An arginine sitting just past the end of a strand is the landmark of this site on the transcriptional activator HlyU from a Candidatus Competibacteraceae bacterium. Around it lie hydrophobic strand residues and a helix bearing charged and polar side chains.

The target sequence is: MAIGSLFKKFLGAGASTPPAAETVDYNGYQIQPQPKQQGGQFVTAGIIRKTIGEQLKEQTFIRADTHTSFDDACAHSVRKAQQIIDEQGDRLFEH

The starting antibody Fv is: VH: DVQLQESGPGLVKPSQSLSLTCTVTGYSITSGNSWNWIRQFPGNELEWMGYIDYEGDTYYNPSLKSRISITRDTSKNQFFLQLNPVTTEDTATYYCARLSDLNEMLDYWGQGTLVTVSA VL: DIKMTQSPSLMSASPGEKVTMTCSASSSIILLYWYQQKPRSSPKPWIYLWFPYSSGVPARFSGSGSGTSYSLTISSMEAEDAATYYCQQNDKGSRTFGAGTKLEIK

Predicted complex (target, then binder):
């Protein structure tokens, strides 16, 4: 992934996230925006997490919306994740 | 485990109505996502027909908009296709499928049911 | 309404061969999806954006492209890859499939 490679290079060898994309708490869920770069634009994407019982659940999402700014893509990714959480609750982890 | 299964008549006469049922198990059709009808013609071309979402709102392929209706019965966890009137050009295998709100792919499909429109 | 054109409509490849098939859109699209369909089976999710849909899709499959021009690549053909591949776009309430590329094993 071009974005993943850039993050590793920016953070140094062997480093992994967390970085550039701030995690947002919402209704007991943690949303990590993770826009994907496509050409000169960023596509809405991210990870929704929640600890249920003692297990950390994760679910990725991607939607066909683009933005020219990474910060705008992050904000929009958070709003889409909030919509998915509102629709589905914990069932979003059942695929 | 999410499963979808189509049912309905396999033979319909021209000018009549095609009616199909999709029965969904393992996931409530009111819990999220969108519930779609897709058809595959004898030449293997796929056509998206439309969906009913988890709130009951419908969206249709413009090419079919005058003839298509998608409805649901939430108490039976079923959604329905009605296409009226039909011609022999509507002969196809009809699939129901779930469109994921997470990634916008059609992730679960039924087995499909062949509908032949013939006099 | 966006027209999706897949090329070629039919192709063959020997085991180990690199396979590339194309999908063109009549106007720029954001995300392209690929489905695999084998005889007597329904289509299955296969590629979203550039990546295999799930761990059930072999790593030899990848997608590429942007704007109006997209490709699906198999780095090394295997017999189980013989299938028809459909591209599909989702643009705000409209979903359009390509006509498919049928891939056969030699």
């Amino acid at each position: 992934m071009a974005i993943g490679s850039l993050f590793k290079k920016f953070l140094g060898a062997g480093a992994s996230t967390p970085p550039a994309a701030e995690t947002v708490d919402y209704n007991g869920y943690q949303i990590q925006p993770q826009p994907k770069q496509q050409g000169g634009q960023f596509v809405t994407a991210g990870i929704i997490r929640k600890t249920i019982g003692e297990q950390l659940k994760e679910q990725t999402f991607i939607r066909a919306d683009t933005h020219t700014s990474f910060d705008d893509a992050c904000a929009h990714s958070v709003r889409k994740a909030q919509q998915i959480i509102d629709e589905q609750g914990d069932r979003l982890f059942e695929h | 485990d999410v499963q979808l299964q189509e049912s309905g008549p396999g033979l319909v006469k021209p000018s009549q109505s095609l009616s199909l049922t999709c029965t969904v198990t393992g996931y409530s059709i009111t819990s999220g996502n969108s519930w779609n009808w897709i058809r595959q013609f004898p030449g293997n071309e796929l056509e998206w027909m439309g969906y009913i979402d988890y709130e009951g709102d419908t969206y249709y392929n413009p090419s079919l908009k005058s003839r298509i209706s998608i409805t649901r019965d939430t108490s039976k966890n079923q959604f329905f296709l009605q296409l009226n009137p039909v011609t022999t050009e509507d002969t196809a295998t009809y699939y129901c499928a779930r469109l994921s709100d997470l990634n916008e792919m059609l992730d679960y499909w039924g087995q499909g049911t062949l509908v032949t429109v013939s006099a | 309404d966006i027209k999706m054109t897949q090329s070629p409509s039919l192709m063959s490849a020997s085991p180990g061969e690199k396979v590339t098939m194309t999908c063109s859109a009549s106007s720029s699209i954001i995300l392209l999806y690929w489905y695999q369909q084998k005889p007597r089976s329904s289509p299955k999710p296969w590629i979203y954006l550039w990546f295999p849909y799930s761990s059930g899709v072999p790593a030899r499959f990848s997608g590429s492209g942007s704007g109006t021009s997209y490709s699906l690549t198999i780095s090394s053909m295997e017999a189980e890859d013989a299938a028809t591949y459909y591209c599909q776009q989702n643009d705000k309430g409209s979903r359009t499939f390509g006509a498919g590329t049928k891939l056969e094993i030699k």

H: and L: mark the binder's heavy and light chains, target residues have no prefix, and numbering is sequential along each chain. All structures and binding outcomes here are computed predictions, not measurements.

At the start, CDR-H3 holds the middle of the site: H:L102 pairs its backbone with I62, and H:E104 forms a salt bridge with that arginine, R63. Each mutant is built on the current lead, initially this design.

The first mutant is H:N103->D, at a CDR-H3 residue that only grazes I62. With this change, predicted binding weakens. The aspartate grazes I62 too, while L:W50 loses its contact with Q38. A charge may be unwelcome beside a hydrophobic residue, but the contacts offer little explanation.

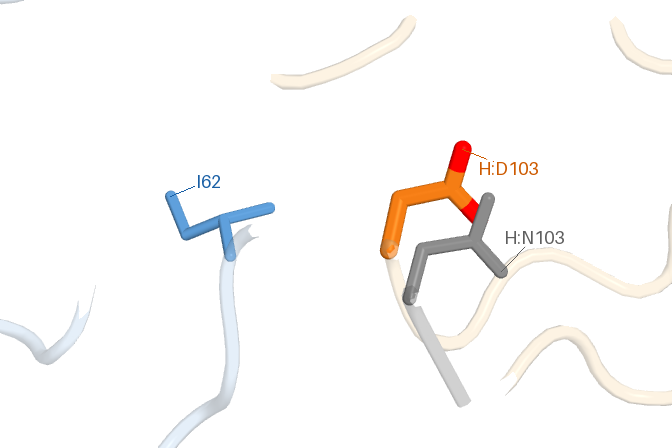
H:N103->D beside I62, with the old side chain gray, the new one orange and target residues blue. Only one of the repeated predictions is pictured each time, with dashes for its possible hydrogen bonds; a bond that most other predictions lack is treated as absent in the text.

H:D101->Y replaces a CDR-H3 aspartate that hydrogen bonds to R63 through its backbone and lies near the like-charged E87. This variant is predicted to bind far less avidly than the current lead. It yields no reliable pose, so I can only suspect that the ring is too bulky here.

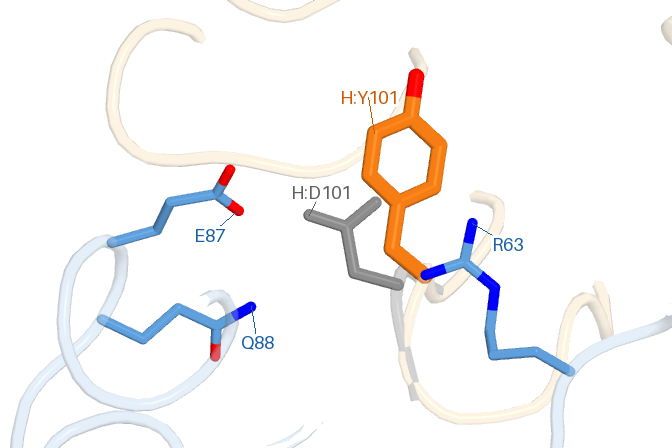
H:D101->Y with R63, E87 and Q88.

H:D101->S changes the same aspartate, alongside L:I30->V, L:L31->I and L:L32->V in CDR-L1. L:I30 contacts Q38 and T66, L:L31 lies against V43, I62 and A64, and L:L32 has no lasting contact. The predicted outcome is an improvement, and all four changes carry forward. Serine keeps the R63 bond and adds hydrogen bonds to E87 and Q88. L:V30 retains its partners, L:I31 lets go of I62, and H:L102 reaches H95. Replacing a repelled acid with a small hydroxyl plausibly helps, though no change is isolated.

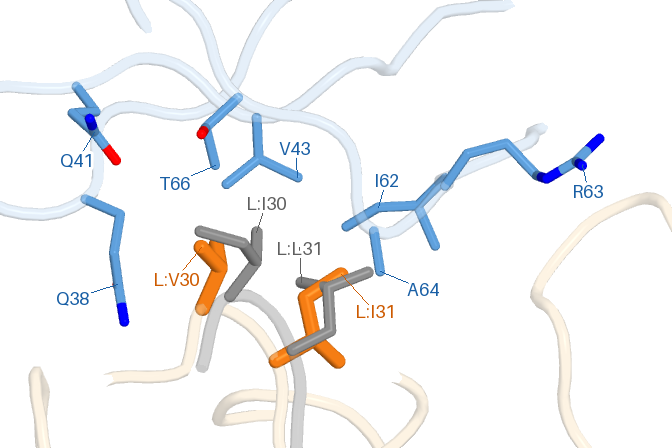
L:I30->V and L:L31->I near Q38, V43, I62, A64 and T66, with the old binder laid onto the new pose.

The next mutant combines H:Y27->P, H:S100->T, H:L102->A and L:Y33->G. H:L102 nestles among Q59, F61, I84 and H95, while the other three only brush the target. When these go in, predicted binding drops sharply. No trustworthy pose emerges. Shrinking the leucine probably empties a hydrophobic patch, although proline and glycine could also disturb their loops.

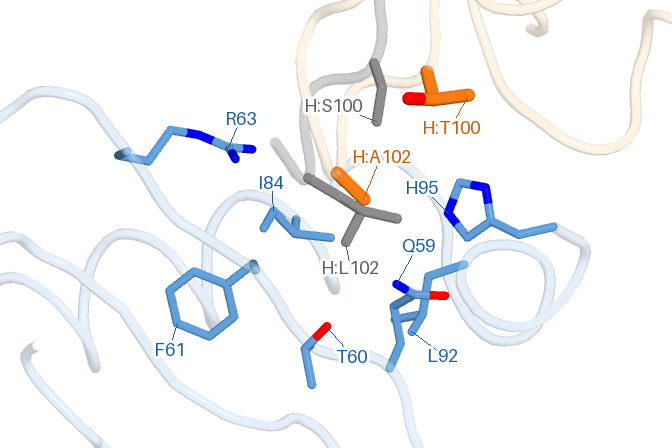
H:L102->A and H:S100->T with Q59, F61, I84 and H95.

H:N103->V returns to the asparagine at the edge of I62. This variant is expected to bind less avidly than the current lead. Valine touches I3 and I62, but H:L102 loses H95 and L:I31 loses V43. Since aspartate also falls short, asparagine may matter for the loop's shape.

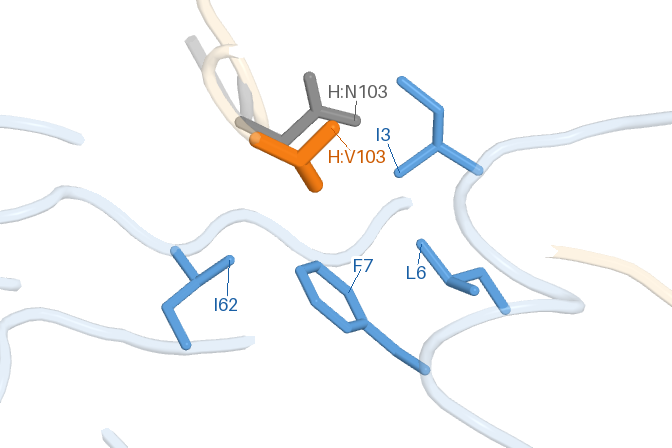
H:N103->V with I3, L6, F7 and I62.

In CDR-H2, H:Y54->H swaps a ring that rests against E87. The computed result is better binding, making this the current lead. Histidine still rests there and adds a hydrogen bond to E87, while the H:G26 backbone gains one to R91. The smaller ring probably places a donor where the carboxylate can use it.

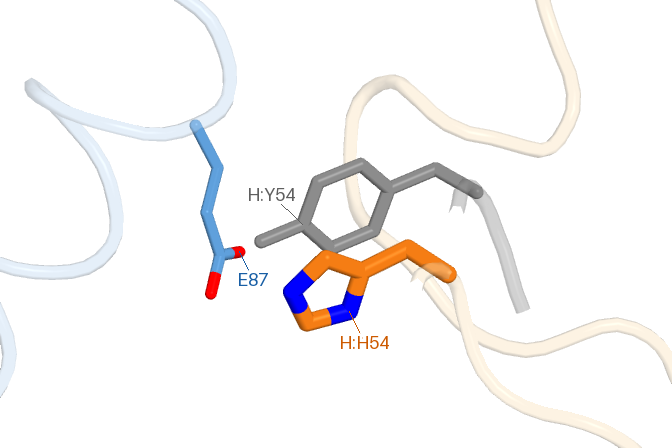
H:Y54->H beside E87.

Now take H:Y27->F, H:G32->P, H:S100->N and H:D107->H. In CDR-H1, H:Y27 leans on R91 and H:G32 skims E87; the two CDR-H3 residues skim H95. Together the changes weaken modelled binding. Proline meets Q83 and E87, and E87 gains polar partners, but H:F27 and H:G26 lose R91, and H:H54 and L:L49 lose packing. Those losses may outweigh the gains.

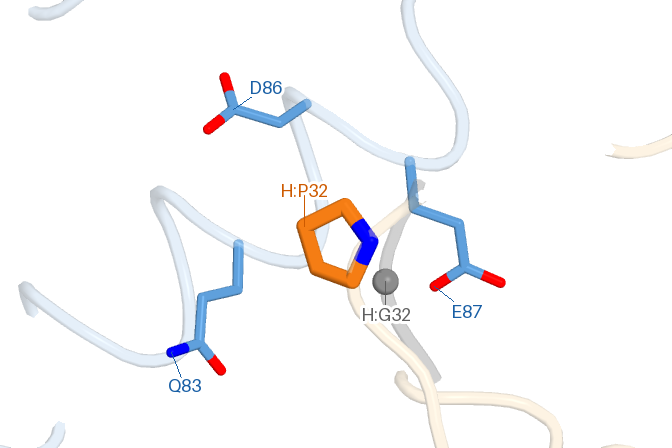
H:G32->P near Q83, D86 and E87, with the old binder laid onto the new pose.

Another mutant carries H:G32->M, H:L102->H, L:I31->L and L:D91->E. It alters the glycine by E87, the leucine against F61 and I84, the isoleucine on I62 and A64, and a CDR-L3 aspartate with no steady partner. It is predicted to bind much less avidly than the current lead. Its pose is too uncertain to read, but a polar histidine in the leucine's hydrophobic seat is a reasonable suspect.

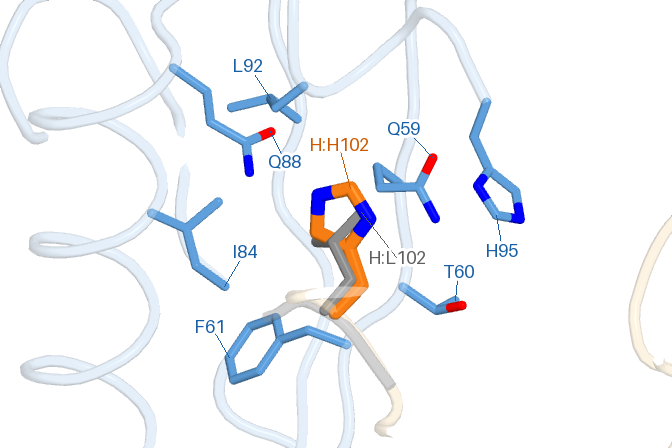
H:L102->H among Q59, F61, I84, L92 and H95.

H:Y27->D, H:S100->T, L:Y48->Q and L:L49->I come next. H:Y27 lies on R91 and H:S100 grazes H95, while framework L:Y48 and CDR-L2 L:L49 both cover I62. The predicted outcome is a steep decline. Glutamine hardly reaches I62, the other three make no stable contact, and H:G26 loses its R91 bond. Uncovering both I62 and R91 is the likely cost.

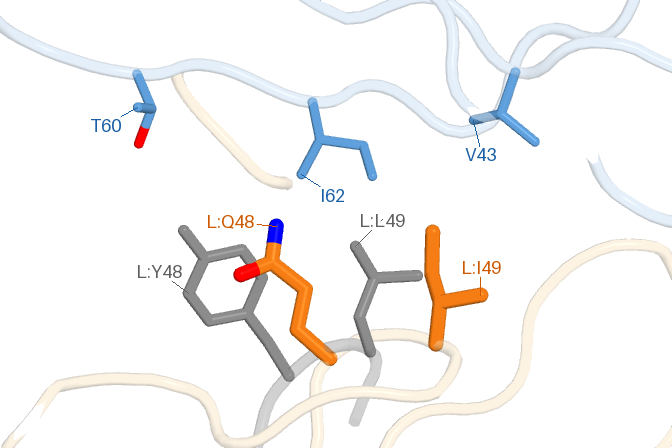
L:Y48->Q and L:L49->I with V43, T60 and I62.

L:I29->V trims a CDR-L1 residue that has no persistent contact. Once it is introduced, predicted binding is weaker. Valine also stays off the target, and H:Y108 even gains contacts with H95, so the contacts don't explain this one.

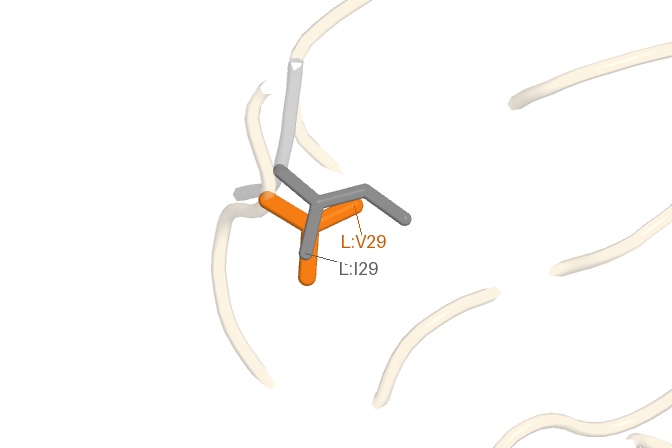
L:I29->V, with no target residue close enough to draw.

H:S101->P is then combined with L:I29->V, L:F51->S and L:D91->I. Of the old residues, only the serine engages the target, bonding to R63 through its backbone and also to Q88. This variant is expected to bind far less avidly than the current lead. Proline touches Q88 and L:I91 grazes A64, but the R63 bond is gone, as is the H:G26 bond to R91. Proline's rigid backbone and missing amide hydrogen may be responsible, though L:I29->V is already unfavorable alone.

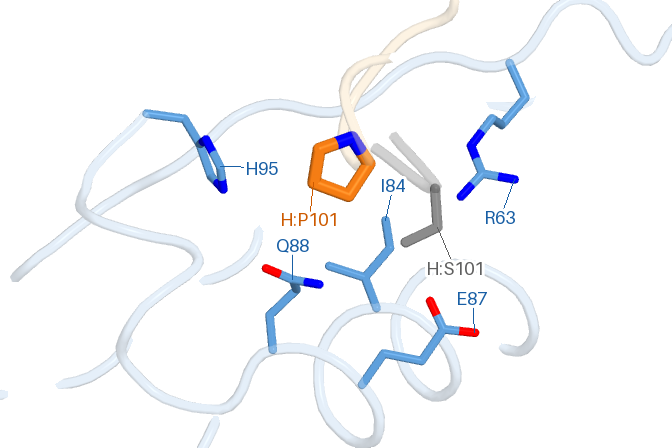
H:S101->P with R63, I84, E87 and Q88.

In CDR-L2, L:W50->E replaces a tryptophan lying against Q38. The modelled outcome is an improvement, and the change joins the current lead. Glutamate forms a salt bridge with K36, L:F51 settles against that lysine, and L:L49 shifts from I62 to Q38. A complementary charge seems to suit this edge better than a large ring.

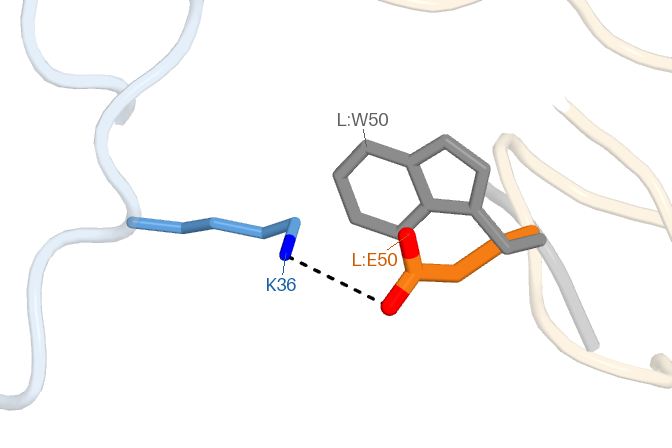
L:W50->E beside K36, with the old binder laid onto the new pose.

Consider H:G26->D, H:L102->M, L:Y48->F and L:N90->T. The glycine bonds to R91, the leucine sits on Q59, F61 and I84, the tyrosine covers I62, and the asparagine brushes A64. With these in place, computed binding weakens. Methionine keeps the leucine's contacts and adds L92, phenylalanine adds target L6, and threonine still brushes A64. However, the R91 bond disappears, along with one from H:N33 to Q88 and some light-chain packing. The extra hydrophobic contact apparently fails to compensate.

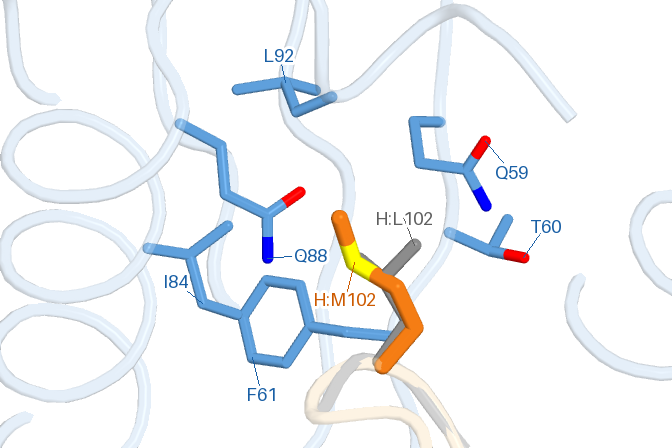
H:L102->M among Q59, F61, I84 and L92.

L:F51->S, this time alone, removes the ring now resting on K36. The variant is predicted to bind less avidly than the current lead. Serine makes no lasting contact, and the L:E50 salt bridge vanishes, although L:Y48 gains a bond to the I62 backbone. The ring may hold the lysine in position for the glutamate.

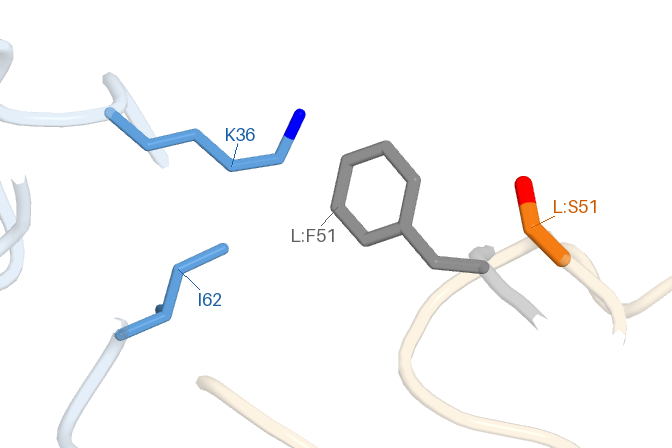
L:F51->S with K36 and I62.

H:Y27->F, H:S101->V, L:Y33->E and L:Y48->E go in together. H:Y27 contacts R91, H:S101 contacts R63 and I84, L:Y33 skims A64, and L:Y48 covers I62. The predicted outcome is a large decline. Both heavy-chain replacements keep those contacts, but neither glutamate engages the target, and H:H54 and L:F51 lose their packing. Acids probably suit the hydrophobic I62 and A64 surface poorly, though the changes can't be separated.

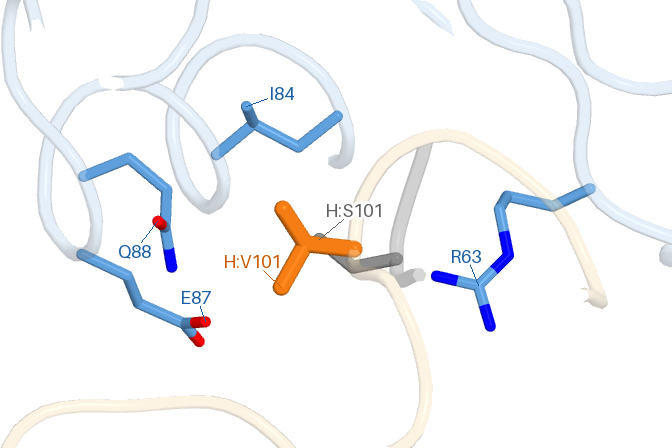
H:S101->V with R63, I84, E87 and Q88.

The best design carries H:Y54->H, H:D101->S, L:I30->V, L:L31->I, L:L32->V and L:W50->E. It is predicted to bind far better than the start, with a confidently modelled interface.

Its sequence is: VH: DVQLQESGPGLVKPSQSLSLTCTVTGYSITSGNSWNWIRQFPGNELEWMGYIDHEGDTYYNPSLKSRISITRDTSKNQFFLQLNPVTTEDTATYYCARLSSLNEMLDYWGQGTLVTVSA VL: DIKMTQSPSLMSASPGEKVTMTCSASSSIVIVYWYQQKPRSSPKPWIYLEFPYSSGVPARFSGSGSGTSYSLTISSMEAEDAATYYCQQNDKGSRTFGAGTKLEIK

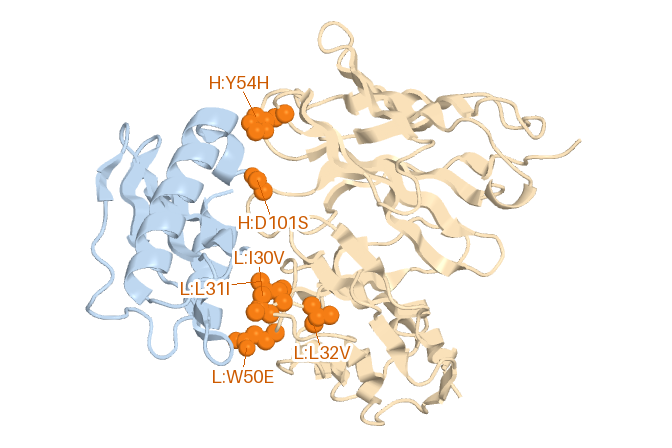
The whole final complex, with the target pale blue, the binder pale orange and side chains that differ from the start as orange spheres.

For this target, the predictions favor a CDR-H3 core with leucine at H:102 against F61 and I84, glutamate at H:104 paired with R63, asparagine at H:103, and a small, neutral serine at H:101 whose backbone can bond to R63. Along the helix, they favor a hydrogen-bonding histidine at H:54 for E87, with H:G26 and H:Y27 retained beside R91. On the light chain, they favor hydrophobic cover from L:V30, L:I31 and L:Y48 over V43, I62 and A64, plus an acid at L:50 and a ring at L:51 sharing K36.

Single changes argue against tyrosine at H:101, aspartate or valine at H:103, and trimming L:I29 or L:F51. Less certainly, since the evidence comes from combined changes, the predictions also disfavor proline at H:101, a small or polar residue at H:102, and glutamine or glutamate at L:48.